Engineer: The target is a ricin B lectin domain-containing protein from Rhizoctonia solani: MSIEQGKYFIKSLGSESLWVGVGPVPPVYPPYPSPLRGVVDQIRDPITVTPVGGDNYTLKIGRTAIGHDEEGIVRLVHYGDQDVKWAIDRGNGEGQFRIKIPNSDKYWTHSGEAFEPIRLEGANGEKTQLWKFESVN

The starting nanobody, numbered sequentially along its chain, is: EVQLVESGGGLVQAGGSLRLFCAASGFTFRFLMTAWLRQAPGKRREWVALILEDGTKYYADSVKDRFTISRDNAKNTVSLQMNSLKPEDTAIYFCARMDLRRDLLWGQGTQVTVSS

Here is the predicted structure of the unmutated complex.
Amino acid sequence: MSIEQGKYFIKSLGSESLWVGVGPVPPVYPPYPSPLRGVVDQIRDPITVTPVGGDNYTLKIGRTAIGHDEEGIVRLVHYGDQDVKWAIDRGNGEGQFRIKIPNSDKYWTHSGEAFEPIRLEGANGEKTQLWKFESVN
Amino acid sequence: EVQLVESGGGLVQAGGSLRLFCAASGFTFRFLMTAWLRQAPGKRREWVALILEDGTKYYADSVKDRFTISRDNAKNTVSLQMNSLKPEDTAIYFCARMDLRRDLLWGQGTQVTVSS
């Protein structure tokens, strides 16, 4: 089952009230590669989800791609290879998904603590790696 | 080095009020946002209130209409006015401030205890 092209708010199922976002962004140059974090719904970001074949997708906030650094933090990518792909597959329940680096065991993981970054970790079988995609309209 | 210091915590009876302060050391700094969070014993840390650089304010449902977040740019402080306190508000209260690089700075916390 695939996710249709569109804009979504992405909710962490490891918490009751946290969503994916980067928080406020200052207008500085060069742009800082902001970590994606679990944020409160009032400052969550719409994420453009674009299928690119199989279970693979590109994810963007505005026109900026979502990728990762060498330390495993999920971040905005302003420079270099902006064609980062993510594998999104079904979790164990309806409407539940996992997001990972394709062909890897490196999953989007969030601690449940407000404003903490989203980190890439090995599969843990926990709700900290489960996500819900809610269409923005 | 910037350090955040919370103050204003203490013991108060249910129905009472407290005002917490979050001060940054040294110079006037530009922060993109300031948040108050709290952690009750045995519970996960939860957000309480936040204020953005443009002055926009948000509150968790559990404290809405009882708590007010405010900023004094001249003193480089953010405060949390807590009215109609309940025993459920008992927690260590932390301020966190996001700097221009989107890093969070945390204080050490201040204890608020609300007795019945």

How does it sit?

Analyst: In CDR1, L32 and M33 lie against target P24. In CDR3, M98 meets target P24 and R37, R102 reaches along the target's proline-rich loop, and L104 rests on target F115. Binder W47 and Y58 meet target Q42, and framework R45 forms a salt bridge with target E113. All structures and outcomes here come from prediction, with no experimental measurement behind them.

Engineer: What does L50E/L100W do to the binder?

Analyst: L50 in CDR2 grazes target V40 and F115, and L100 in CDR3 grazes target P26. The design ranks far lower than the start and has no reliable pose. A charge beside hydrophobic residues may be costly, though the tryptophan could also be responsible.

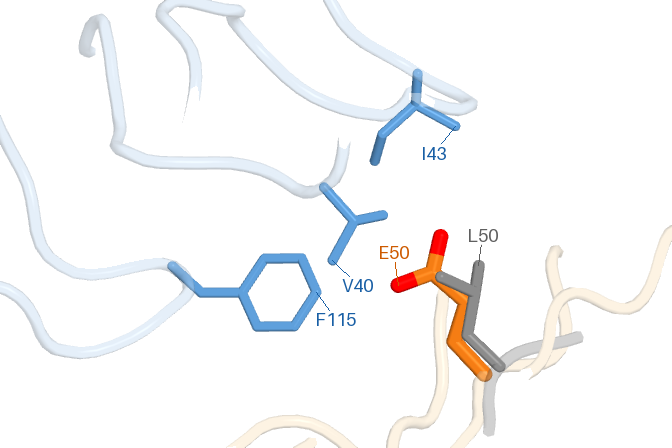
L50E near target V40, I43 and F115, with the old side chain gray, the new one orange and target residues blue. Here and below, any dashes link polar atoms that lie close in one sampled model; the description keeps to bonds found in a majority of the models.

Engineer: And L32W/Y59S?

Analyst: L32 lies against target P24 and P26, while Y59 in CDR2 skims target Q42. The pair is disfavored by the calculation. W32 keeps only P26, and despite gains elsewhere, binder R102 loses its packing on target Y32 and S34 and its hydrogen bond to S34. The bulky ring may disturb the fit along this loop.

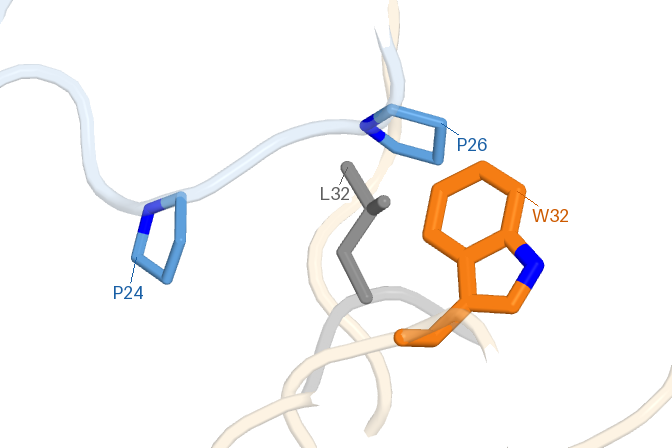
L32W with target P24 and P26.

Engineer: What about A35R/R101Q/L104G?

Analyst: A35 in CDR1 lightly touches target F115, L104 packs against that ring, and R101 in CDR3 brushes target Y32. This is expected to be a much weaker binder, and no dependable pose emerges. Adding a charge near F115 while removing a leucine plausibly spoils a hydrophobic patch.

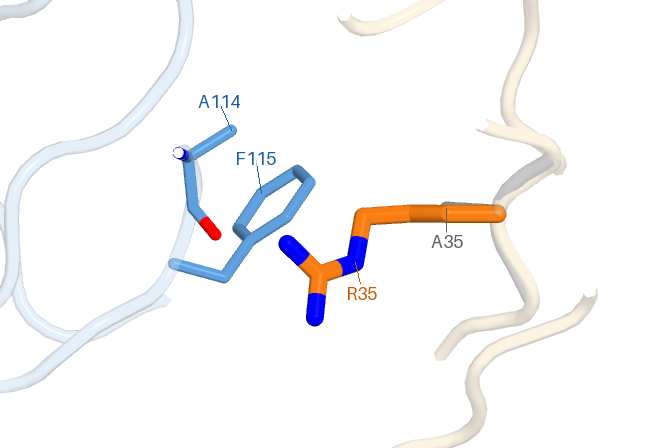
A35R laid onto the earlier design's pose, with target A114 and F115.

Engineer: How does Y58Q/M98Y/R101I fare?

Analyst: Y58 in CDR2 rests on target Q42, M98 meets target P24 and R37, and R101 brushes target Y32. The design is strongly disfavored and cannot be placed with confidence. A rigid ring may not fit where flexible methionine does, but that mutation is not isolated.

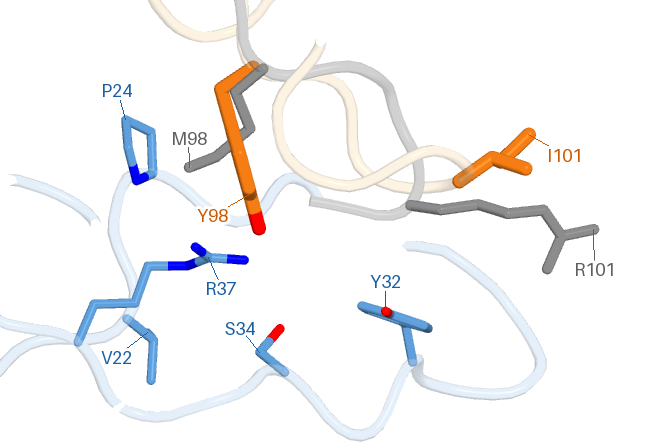
M98Y and R101I with target V22, P24, Y32, S34 and R37.

Engineer: And M33V/Y58L/R101M?

Analyst: M33 spans target P24 and F115, while Y58 and R101 sit by target Q42 and Y32. The set is predicted to be highly deleterious, leaving no trustworthy pose, so the start remains the working design. Valine may be too short to span that gap.

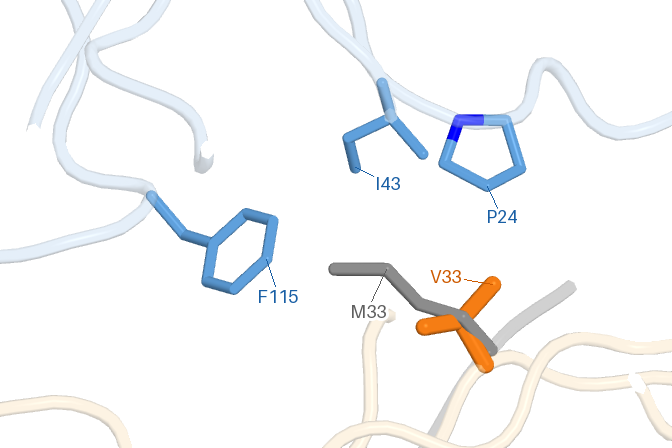
M33V with target P24, I43 and F115.

Engineer: What happens with L100R/R102G?

Analyst: L100 only grazes target P26. R102 packs against target V25, P26, Y32 and S34, and hydrogen bonds to Y32, S34 and R37. The design ranks higher and becomes the working design. R100 now packs against target P27, and G102 keeps the backbone hydrogen bond to target R37, which needs no side chain. Contacts alone hardly explain the gain, since so many disappear. Glycine may let CDR3 bend more comfortably.

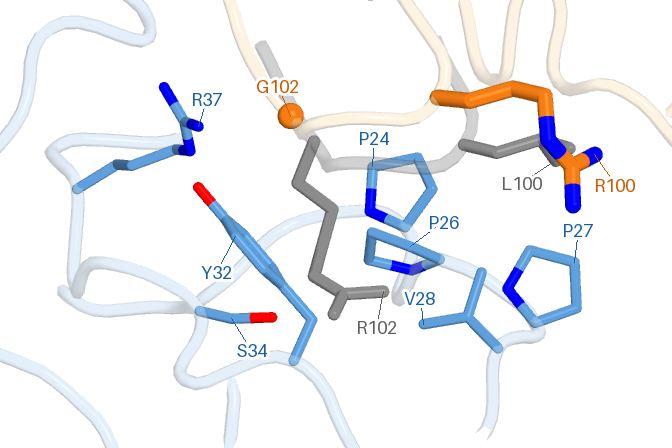
R102G and L100R with target P26, P27, Y32, S34 and R37.

Engineer: From there, Y58N/R100L/L104I?

Analyst: The old residues rest on target Q42, P27 and F115, respectively. The calculation strongly disfavors this design. N58 and I104 keep their partners, but L100 only skims target P26, P27 and V28. Looser contact with that loop may contribute.

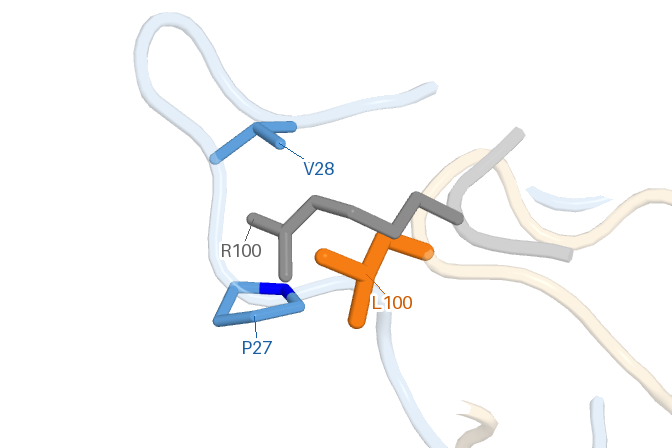
R100L with target P27 and V28.

Engineer: What about Y58L/M98L/R101Y?

Analyst: Y58 meets target Q42, M98 meets target P24 and R37, and the backbone of R101 now hydrogen bonds to target Y32. The design ranks far lower. L58 and Y101 preserve their contacts, but L98 loses R37 and binder W47 loses Q42. New packing elsewhere apparently does not compensate, and branched leucine may fit less well than methionine.

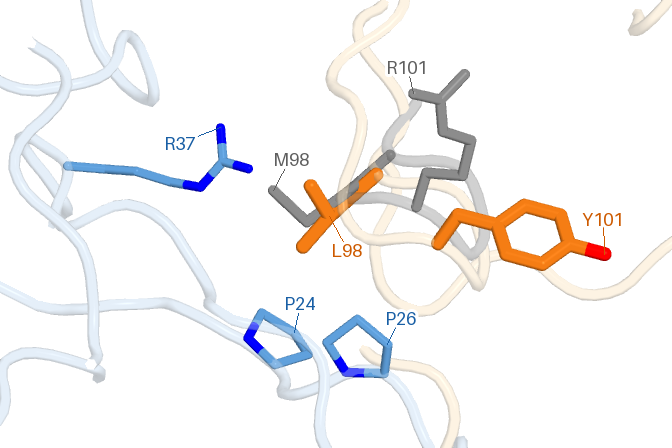
M98L and R101Y with target P24, P26 and R37.

Engineer: And M33I/Y59P?

Analyst: M33 lies between target P24 and F115, and Y59 skims target Q42. A much weaker binder is expected, with no reliable pose. Isoleucine branches close to the backbone and proline can disrupt a strand, so either could be at fault.

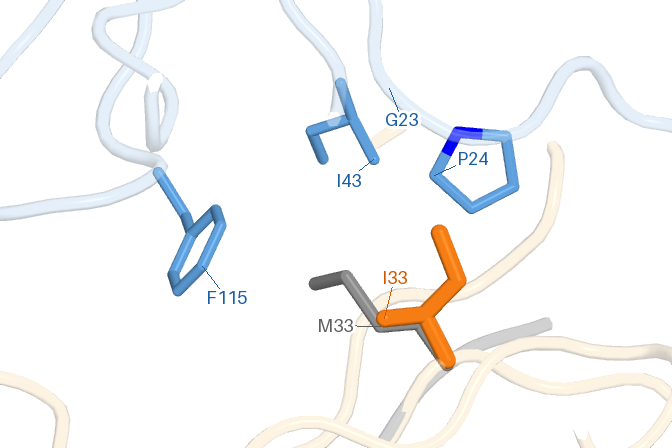
M33I laid onto the earlier design's pose, with target G23, P24, I43 and F115.

Engineer: How does R101W/L104F compare?

Analyst: R101 bonds through its backbone to target Y32, and L104 rests on target F115. The pair is predicted to be strongly deleterious. W101 loses the hydrogen bond. F104 reaches target R37 as well as F115, but binder M98 loses R37. The larger rings may push CDR3 out of position.

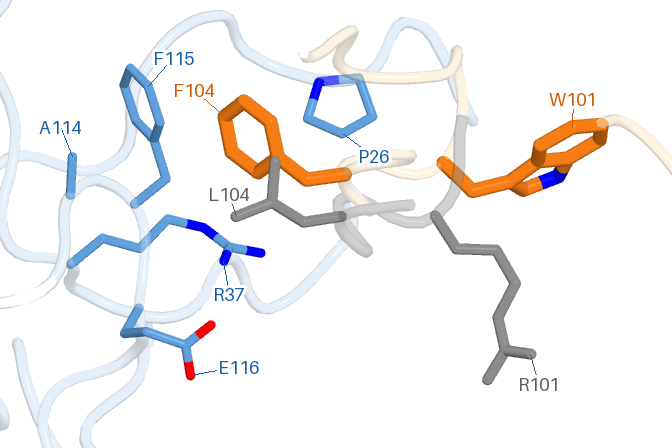
L104F and R101W with target P26, R37 and F115.

Engineer: What does L32Y/L52T/G102D do?

Analyst: L32 contacts target P24 and P26, L52 in CDR2 grazes target P24 and I43, and G102 makes its backbone bond to target R37. The design ranks far lower, and its placement is uncertain. Losing glycine's flexibility or adding a ring at binder position 32 might explain it.

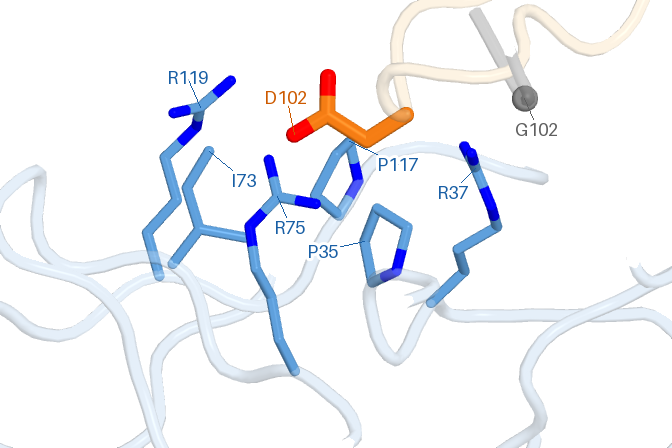
G102D laid onto the earlier design's pose, with target residues including P35, R37 and R75.

Engineer: And L50Y/G102I/L104I?

Analyst: L50 now sits against target I43, G102 bonds to target R37, and L104 meets target F115. This is heavily disfavored by the calculation, with no dependable pose to inspect. Extra bulk at binder positions 50 and 102 could crowd the interface.

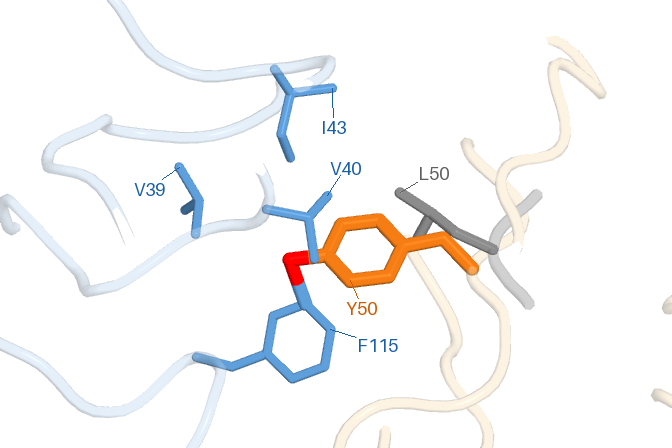
L50Y with target V39, V40, I43 and F115.

Engineer: What about L32R/M33F/E53Y?

Analyst: L32 contacts target P24 and P26, M33 contacts target P24 and F115, and E53 in CDR2 has no steady partner. This is expected to be a stronger binder and becomes the working design. R32 runs along target G23 to V25, hydrogen bonding to the backbones of V22 and G23 and to S34. F33 packs against target I43 and F115, and Y53 covers target P24 through P27. Binder R44 takes over from R45 in the salt bridge to target E113. Arginine suits exposed backbone carbonyls and aromatic rings stack well on prolines, so several changes may share the credit.

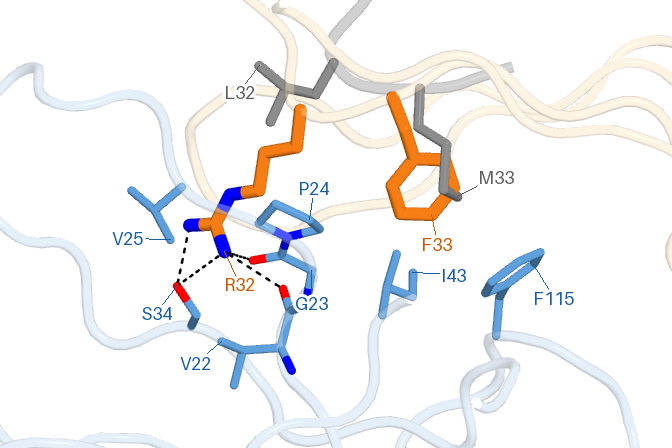
L32R and M33F with target V22, G23, P24, S34, I43 and F115.

Engineer: How does R30G/R100E/L104I fare on top of that?

Analyst: R30 in CDR1 grazes target V28, R100 now packs against and hydrogen bonds to target Y32, and L104 meets target R37 and F115. The set is predicted to be beneficial and is carried forward. E100 keeps both interactions with Y32 and adds target Y29, which G30 brushes. I104 keeps the same partners, while binder A35 gains target F115 and binder M98 gains target V22 and G23. Reach and hydrogen bonding may matter more at binder position 100 than the sign of the charge.

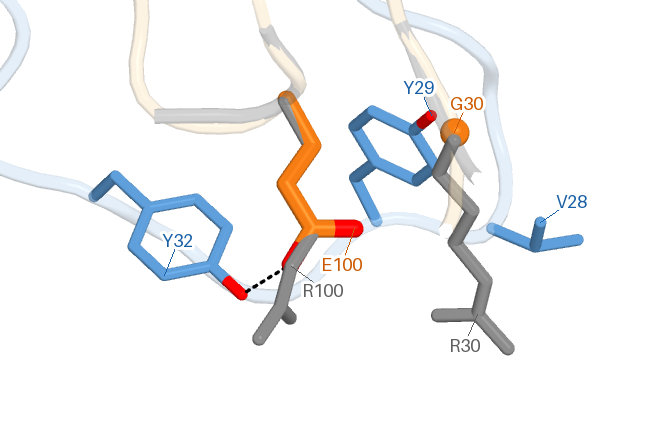
R100E and R30G with target V28, Y29 and Y32.

Engineer: And F31R/F33V/I104F?

Analyst: F31 in CDR1 skims target P26, F33 contacts target I43 and F115, and I104 contacts target R37 and F115. The design ranks far lower, and the pose shifts. R31 has no steady partner, V33 meets only target P24, and F104 keeps only F115. Binder R32 also loses its contacts with target V22 to P24. The ring at position 33 may help hold CDR1 in place.

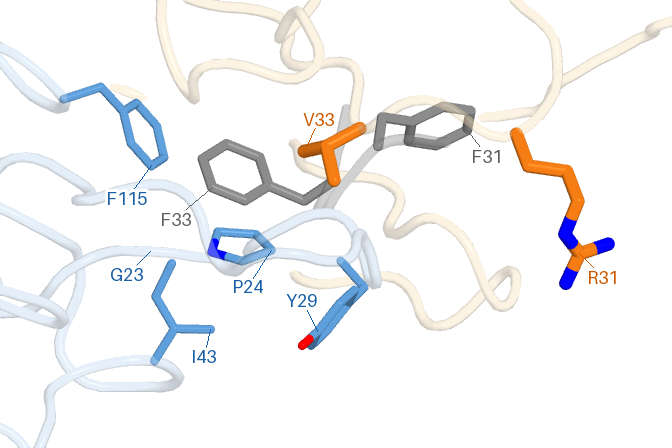
F33V and F31R with target G23, P24, Y29, I43 and F115.

Engineer: What happens with R32H/F33E/D103Y?

Analyst: R32 hydrogen bonds to target V22 and S34, F33 lies on target I43 and F115, and D103 in CDR3 forms a salt bridge with target R37. The calculation strongly disfavors the design and finds no reliable pose. Likely costs include a shorter hydrogen bond donor, a charge on a hydrophobic patch and the missing salt bridge.

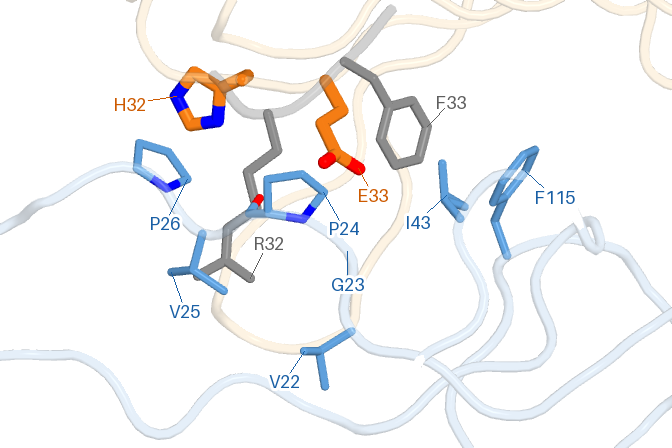
R32H and F33E with target V22, G23, P24, I43 and F115.

Engineer: And R32Y/F33M/E100I?

Analyst: R32 holds target V22 to P24 and S34, F33 meets target I43 and F115, and E100 engages target Y29 and Y32. This is expected to be a far weaker binder. The new tyrosine finds no steady contact, M33 meets only target P24, and I100 packs against target V28 and Y32 without a hydrogen bond. Binder L37 also loses target F115. Lost polar contacts and a less enclosed F115 probably both contribute.

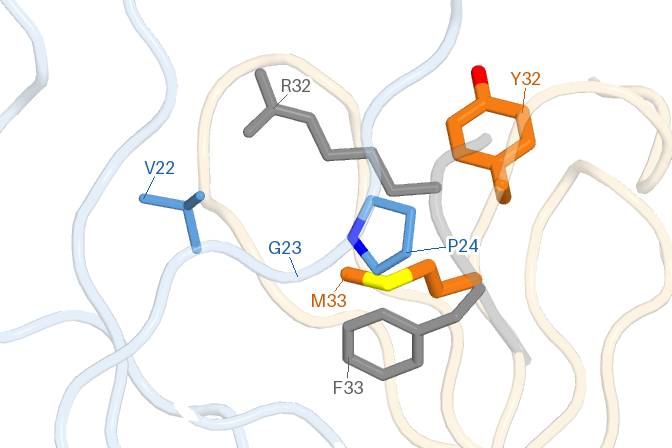
R32Y and F33M with target V22, G23 and P24, the old binder laid onto the new pose.

Engineer: Which design comes out best overall?

Analyst: The one carrying R30G/L32R/M33F/E53Y/L100E/R102G/L104I, which ranks far higher than the start and has a confidently predicted interface: EVQLVESGGGLVQAGGSLRLFCAASGFTFGFRFTAWLRQAPGKRREWVALILYDGTKYYADSVKDRFTISRDNAKNTVSLQMNSLKPEDTAIYFCARMDERGDILWGQGTQVTVSS

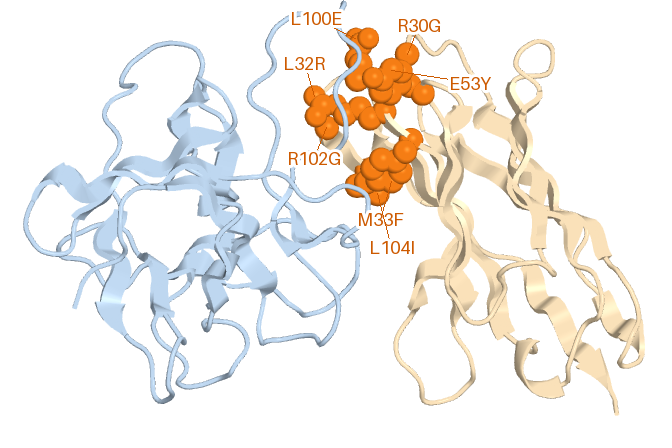
The final complex, with the target pale blue, the binder pale orange and side chains that differ from the start as orange spheres.

Engineer: So what does this target want from a binder?

Analyst: The predictions favor a hydrophobic enclosure for target F115, built from binder F33, A35, L37, I104 and W106. Along the target's proline-rich loop, they favor a long hydrogen bond donor at binder position 32, an aromatic ring at 53, flexible methionine at 98 and a polar side chain at 100 that reaches target Y32. Target R37 is held by the backbone of binder G102 and the charge of D103. Binder R44 pairs with target E113, while binder W47 and Y58 cover target Q42.

They disfavor designs with charges near target F115, rings at binder positions 32 or 104, valine or isoleucine at 33, or replacements for L50, Y58 and M98. Every mutation comes with others, so these preferences are inferences from combinations.